User: Which surface does this antibody Fv cover on its target, a late competence development ComFB family protein from a Gammaproteobacteria bacterium?

Target: MPSLSGVQNYYERLVFEFMNETLMGKYPEMDDDFFLDVACYALTRLPARYMRHEIDMAYYLAPGERTEMLGQVKNALFAAAEFIYSRQRAEPAYRKNHSN

Starting design: VH: EVQLLESGGGVVQPGGSLRLSCAASGFFVDFYSMNWVRQAPGRGLEWVSAISLPEGETYYADSVKGRFTISRDNSKNTLYLQMNSLRAEDTAVYYCAKLFKNLLKRFPNLGRDYWGQGTLVTVSS VL: DIVMTQSPLSLPVTPGEPASISCRSSQSVLNLKGKNLLDWYLQKPGQSPQLLIYLASNRYSGVPDRFSGSGSGTDFTLKISRVEAEDVGVYYCMQTLQRPYTFGQGTRLEIK

A model of the two together, with the target as the first chain:
Amino acid sequence: MPSLSGVQNYYERLVFEFMNETLMGKYPEMDDDFFLDVACYALTRLPARYMRHEIDMAYYLAPGERTEMLGQVKNALFAAAEFIYSRQRAEPAYRKNHSN
Amino acid sequence: EVQLLESGGGVVQPGGSLRLSCAASGFFVDFYSMNWVRQAPGRGLEWVSAISLPEGETYYADSVKGRFTISRDNSKNTLYLQMNSLRAEDTAVYYCAKLFKNLLKRFPNLGRDYWGQGTLVTVSS
Amino acid sequence: DIVMTQSPLSLPVTPGEPASISCRSSQSVLNLKGKNLLDWYLQKPGQSPQLLIYLASNRYSGVPDRFSGSGSGTDFTLKISRVEAEDVGVYYCMQTLQRPYTFGQGTRLEIK
Repeated sequence: MPSLSGVQNYYERLVFEFMNETLMGKYPEMDDDFFLDVACYALTRLPARYMRHEIDMAYYLAPGERTEMLGQVKNALFAAAEFIYSRQRAEPAYRKNHSN
Repeated sequence: EVQLLESGGGVVQPGGSLRLSCAASGFFVDFYSMNWVRQAPGRGLEWVSAISLPEGETYYADSVKGRFTISRDNSKNTLYLQMNSLRAEDTAVYYCAKLFKNLLKRFPNLGRDYWGQGTLVTVSS
Repeated sequence: DIVMTQSPLSLPVTPGEPASISCRSSQSVLNLKGKNLLDWYLQKPGQSPQLLIYLASNRYSGVPDRFSGSGSGTDFTLKISRVEAEDVGVYYCMQTLQRPYTFGQGTRLEIK
């Protein structure tokens, strides 16, 4: 039976890569739940771009779309991180750590 | 198919210069951190340099700092390594690579590890 | 720099038997989130390196389940449960906790 597991949103791949390469280093104290919340928030505000294979993006991507995609992902991720981070700081029970 | 193809290697005398190229197809070099890794004949692997996200920050092993410069040309989808003041110990096969990184257990694993075939640089008098 | 030390450097094995390779780092490769930034690579004769294991214990896509990794902090092990002819090559551990990234010296696995 055919599976749809071979269809991916390319923005999910880019979010994965940017988070691992940059964002996690900027927020070293935050846990995985934070980064998953950031990913959800950012992906909700990014367009969808579906592909079967990564090479399809190289073939079908218009010249201006490359620069736009990179900027969209970067901006969406950093804005999401700042929003989620400031919201978590406004809820002291979440941010309150026990003494060591 | 994703490919990384290094070129520009050759034989050069000590003190000389070479520029290595790594042409990418199937992905965009400015979307990822990119690396150079070298391997001297009969020896192990040595990381040399990286150009990183998001701003194109550059990093170098101490053994090449000040002599090598990593760069990329996004319009040609090509990574470069400018090698100056070459020494005998720089003799190696040079690989370009996009190294896999996954620090998020619960996010779908969408990363890939890509290496080129390598290009040989020989520095001899 | 973090020095990565592998043992053994040469590993002759009989086909079908297990193999084990050790990697020790000069300092912990555990990041602040509890991940061990330690990868294992195989370089087959005449080929570029290929990733086998990432974050000490996770198999990379397409890697057979006979390969497994374990360990934490400074001591890591790659195991092959049943060695096959196609497993011949040089195995490297690599840390990516900090730049410069560093590799072990390599372990040459050969069929006896």

Model: It covers a mostly helical surface where hydrophobic patches lie among charged side chains. The heavy chain loops make most of the contacts, while light CDR-L1 reaches a neighboring target loop. All structures and outcomes here are computed predictions, with no binding measurements behind them. Numbering is sequential along each chain, and binder residues are labelled heavy or light.

User: What does heavy L110F do in CDR-H3?

Model: It ranks about the same as the start. Both side chains rest against target E12, R13 and F16, and the backbone hydrogen bond to R13 persists, so the ring seems to add little.

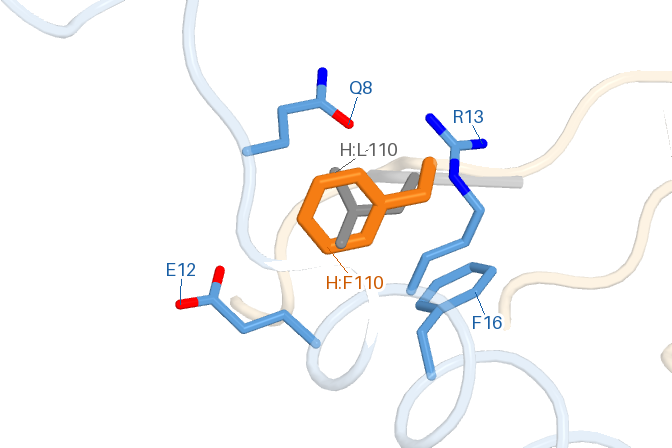
Heavy L110F, with the old side chain in gray, the new in orange, and target residues including E12, R13 and F16 in blue. Dashes in these pictures mark polar contacts in a single prediction; the text counts only contacts that most of the models share.

User: And heavy F28A, in CDR-H1?

Model: The ranking hardly moves. Alanine keeps the contact with target R66 but gives up A58 and L61. Heavy F31 now reaches target L61, which may compensate.

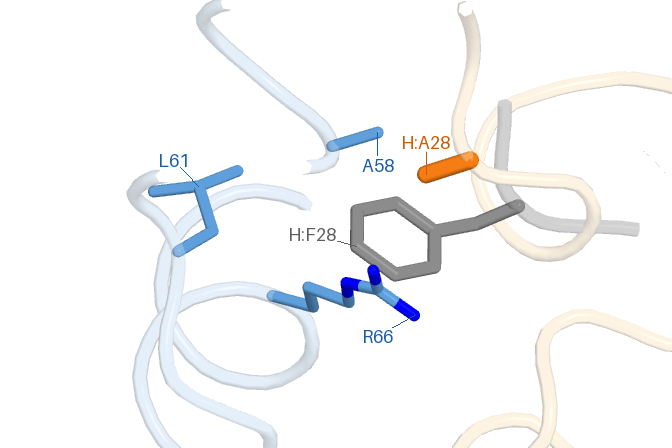
Heavy F28A beside target A58, L61 and R66.

User: How does light K33Q fare in CDR-L1?

Model: This mutant ranks better and becomes the best design so far. Lysine lies against target M24 and hydrogen bonds to the backbone of P28 and M30. Glutamine instead bonds to the backbone of target M24 and Y27 and rests on P28, which light L32 now touches too. Its shorter, neutral amide probably fits this loop's backbone more comfortably.

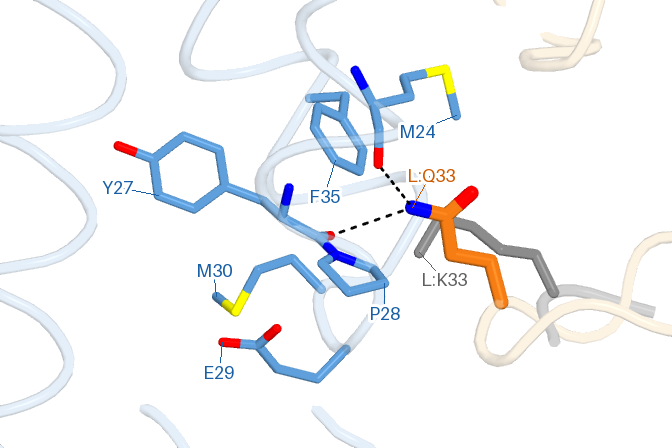
Light K33Q among target M24, Y27, P28 and M30.

User: What about heavy K105D in CDR-H3?

Model: It ranks level with the light K33Q design. Lysine only grazes target D32 and aspartate makes no lasting contact, which may be why reversing the charge matters so little.

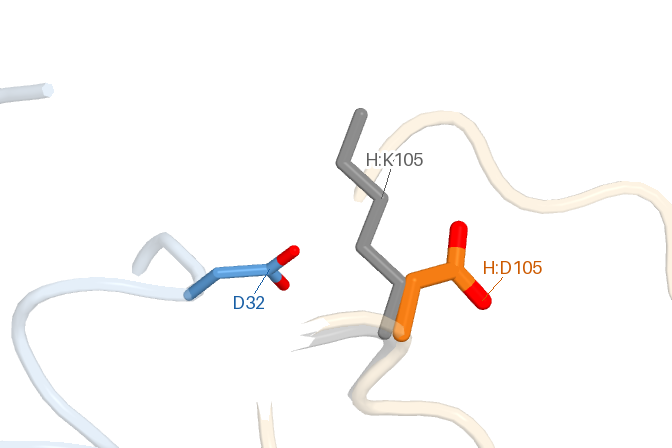
Heavy K105D near target D32.

User: And light K35T in CDR-L1?

Model: There is no real change in rank. Threonine loses the salt bridge to target D32 and puts nothing in its place, suggesting that this charge pair is dispensable.

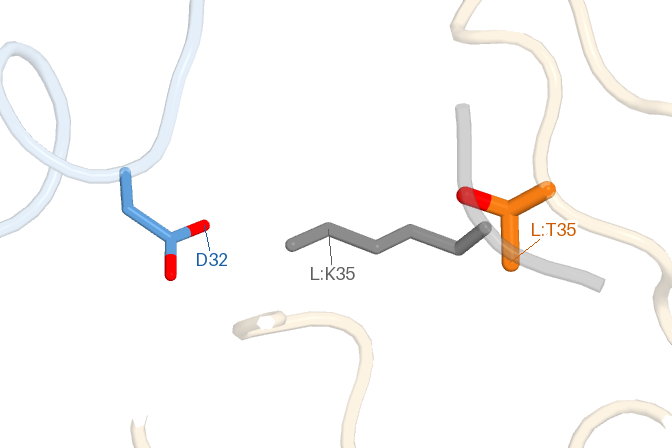
Light K35T with target D32.

User: What happens with heavy R106Y in CDR-H3?

Model: It ranks about the same. Arginine pairs with target D33 and leans on L36, while tyrosine keeps only the L36 contact. This salt bridge also appears to bring little net benefit.

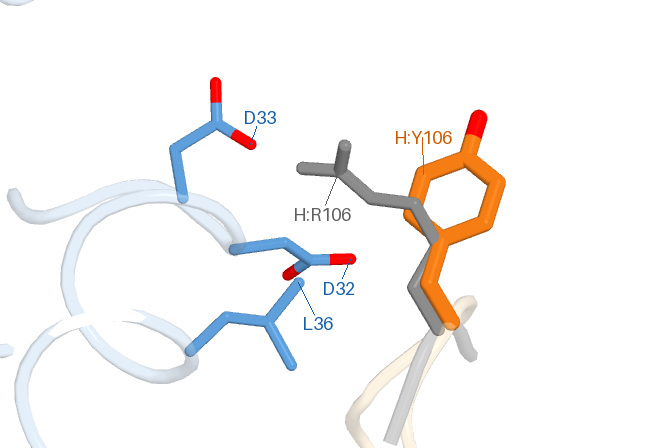
Heavy R106Y beside target D32, D33 and L36.

User: How about heavy P54G in CDR-H2?

Model: It ranks better and is carried forward alongside light K33Q. Proline sits against target F18, T22 and K74, whereas glycine has no consistent partner. Those lost contacts do not explain the gain, though removing proline's rigid ring may let the loop settle more easily.

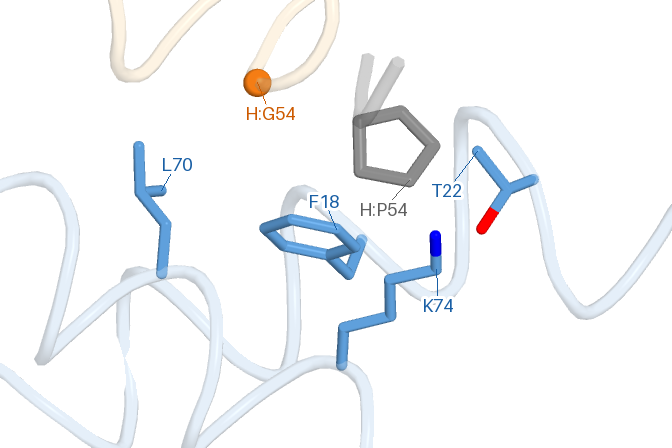
Heavy P54G with target F18, T22, L70 and K74.

User: What does heavy F28E do?

Model: This mutant ranks far worse than the best design so far. Phenylalanine lies across target M57, A58, L61 and R66. Glutamate loses L61 but hydrogen bonds to target Y10 and the A58 backbone, while heavy Y32 loses its hold on target E54. The new bonds probably cannot repay the cost of putting a charge on a largely hydrophobic patch.

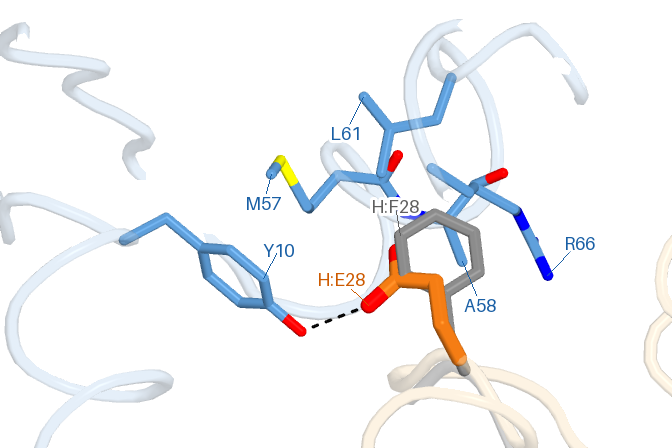
Heavy F28E among target Y10, M57, A58, L61 and R66.

User: And heavy F107W in CDR-H3?

Model: The rank is essentially unchanged. Phenylalanine contacts target F16 and L36; tryptophan keeps F16 and trades L36 for V15, M19 and A39. This nonpolar surface seems to accept either ring.

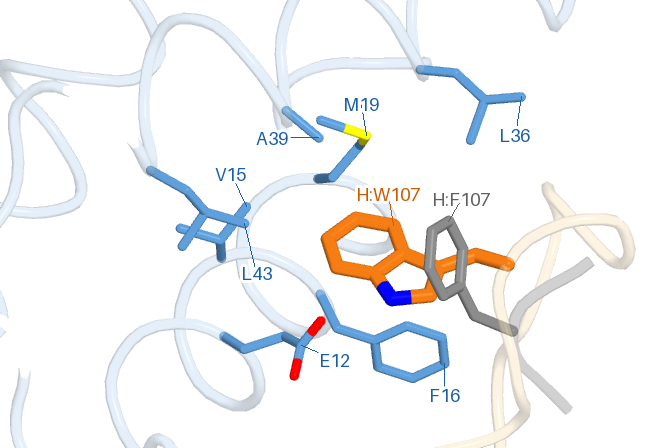
Heavy F107W with target V15, F16, M19, L36 and A39.

User: How does heavy F28L compare?

Model: It roughly ties with the best design so far. Leucine keeps target M57, A58 and R66 while losing L61. Taken with alanine and glutamate, this suggests that avoiding negative charge matters more here than keeping a ring.

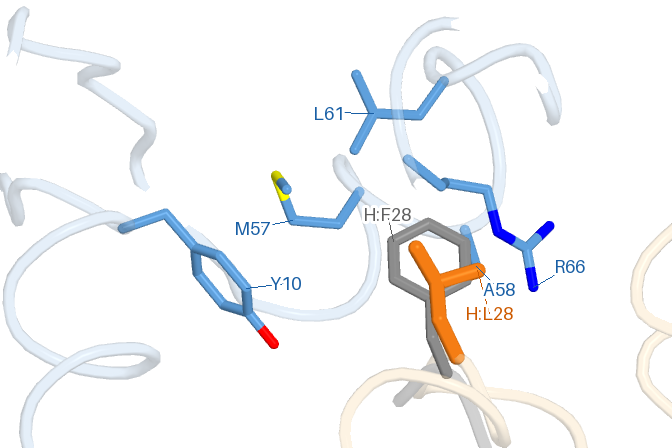
Heavy F28L beside target M57, A58, L61 and R66.

User: What about light Q33L?

Model: It ranks worse, so glutamine stays. Leucine touches target M24 and D31, but its side chain cannot make glutamine's hydrogen bonds to the M24 and Y27 backbone. That stretch of the target apparently prefers a polar partner.

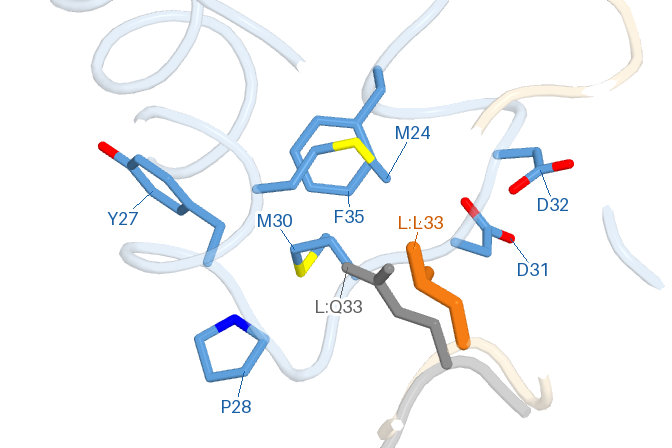
Light Q33L among target M24, Y27, P28 and D31.

User: And heavy L104Y in CDR-H3?

Model: The mutant ranks worse. Leucine nestles among target M19, M24, D32 and F35; tyrosine adds F16 and L36 but loses M24. A long ring with a polar tip may fit this site less well than a compact aliphatic group, despite its wider reach.

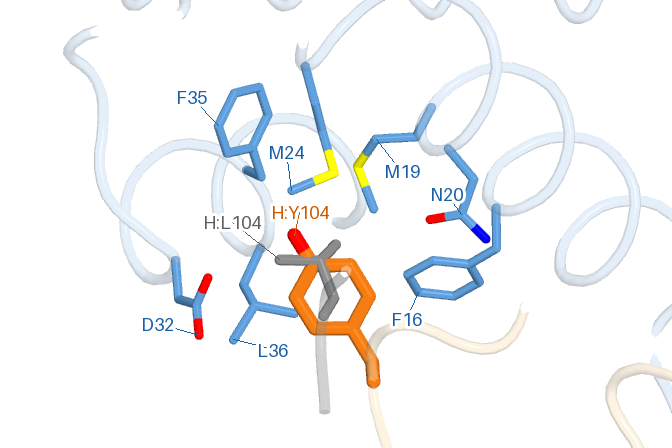
Heavy L104Y with target F16, M19, M24, D32, F35 and L36.

User: What does heavy R106Y do with heavy P54G in place?

Model: Again the ranking holds steady. This time tyrosine keeps neither the salt bridge to target D33 nor the contact with L36, so both look expendable.

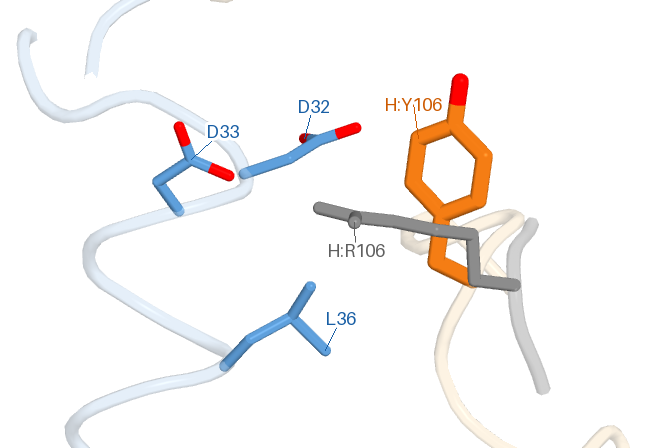
Heavy R106Y near target D32, D33 and L36.

User: And heavy R106N?

Model: It too ranks about the same. Asparagine gives up the pairing with target D33 and only brushes L36, with no apparent penalty.

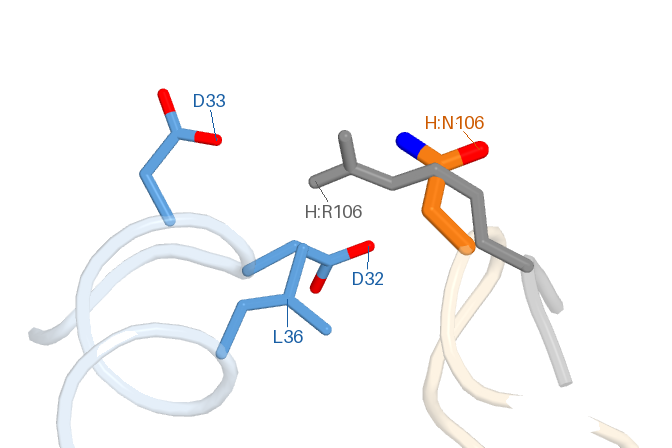
Heavy R106N beside target D32, D33 and L36.

User: How does heavy G26Q fare in CDR-H1?

Model: It ranks neither better nor worse. Glycine and glutamine both just skim target E54 and I55, so the added side chain seems to find little to engage.

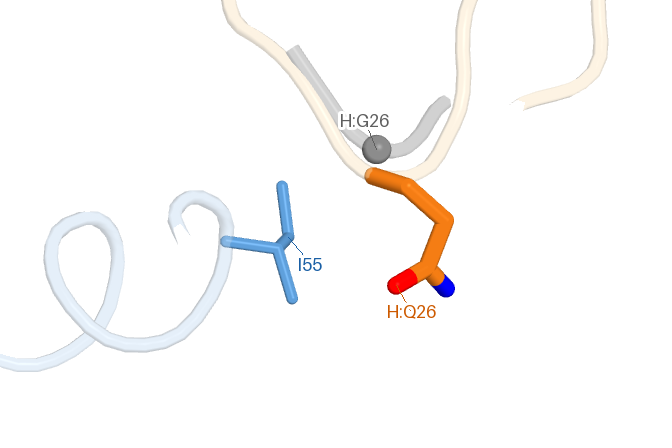
Heavy G26Q near target I55.

User: What about heavy R106G?

Model: This edit ranks better and joins the best design so far. Glycine drops the salt bridge to target D33 and scarcely meets L36, but its neighbors rearrange: heavy L104 takes over target L36 from heavy F107, which gains target V15 and L43. Since tyrosine and asparagine also remove the charge without helping, the gain plausibly comes from glycine's small size or flexible backbone.

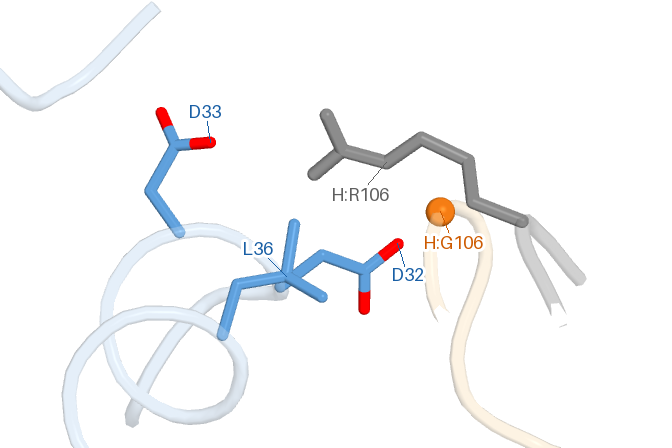
Heavy R106G with target D32, D33 and L36.

User: And heavy K101D in CDR-H3?

Model: It ranks far worse and is dropped. Lysine rests against target N20, whereas aspartate ends up near the negatively charged E17. The antibody shifts on the target, and although some new contacts form, heavy Y32, S33 and N102 lose their packing against target E17, E21 and F16, respectively. Charge repulsion is the likely cause.

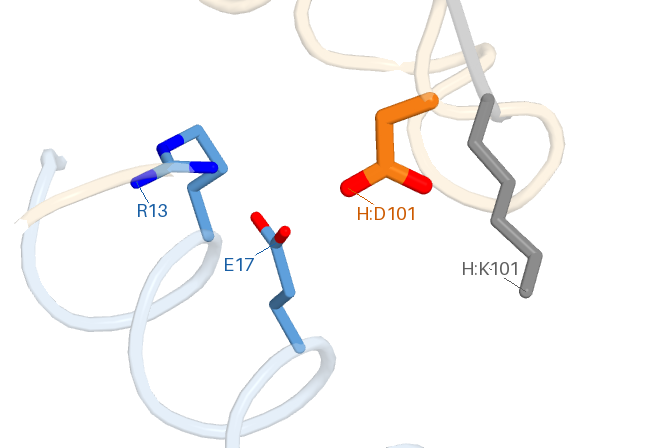
Heavy K101D near target R13 and E17, with the old binder laid onto the new pose.

User: Which design comes out best overall?

Model: Light K33Q + heavy P54G + heavy R106G, which ranks far better than the start. Its interface is predicted with moderate confidence.

Final design: VH: EVQLLESGGGVVQPGGSLRLSCAASGFFVDFYSMNWVRQAPGRGLEWVSAISLGEGETYYADSVKGRFTISRDNSKNTLYLQMNSLRAEDTAVYYCAKLFKNLLKGFPNLGRDYWGQGTLVTVSS VL: DIVMTQSPLSLPVTPGEPASISCRSSQSVLNLQGKNLLDWYLQKPGQSPQLLIYLASNRYSGVPDRFSGSGSGTDFTLKISRVEAEDVGVYYCMQTLQRPYTFGQGTRLEIK

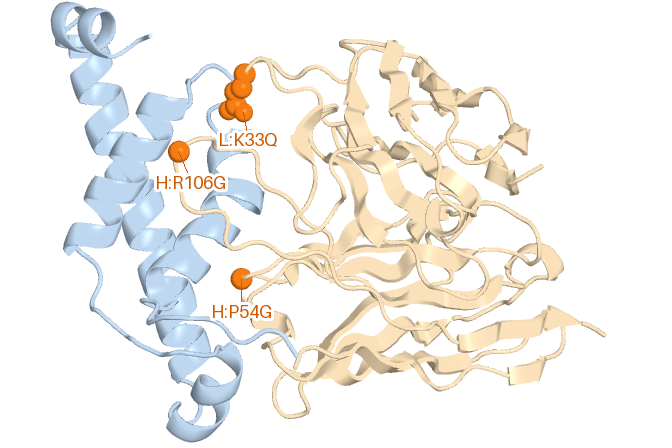
The whole final complex, with the target in pale blue, the binder in pale orange and the side chains that differ from the start as orange spheres.

User: What does this target want from a binder?

Model: The predictions favor hydrophobic side chains on its helices, with polar groups around them. In CDR-H3, heavy L103, L104, F107 and L110 cover a surface that includes target V15, F16, M24, F35 and L36. Leucine is preferred over tyrosine at heavy 104, while heavy 107 and 110 tolerate larger aromatic groups. In CDR-H1, heavy F28 and F31 cover the region around target Y10, L14, A58 and R66, and smaller nonpolar residues also serve at heavy 28.

Among polar contacts, the predictions favor glutamine at light 33, bonding to the target's backbone. Heavy D30, Y32, S33 and E55 pair with target R66, E54, E21 and K74, respectively, though no mutant tests them. Glycine is favored at heavy 54 and 106, possibly because it lets the loops settle, while the salt bridges to target D32 and D33 appear optional.

The predictions argue against leucine at light 33 and, most strongly, against acidic residues at heavy 28, on the hydrophobic patch, and heavy 101, beside target E17.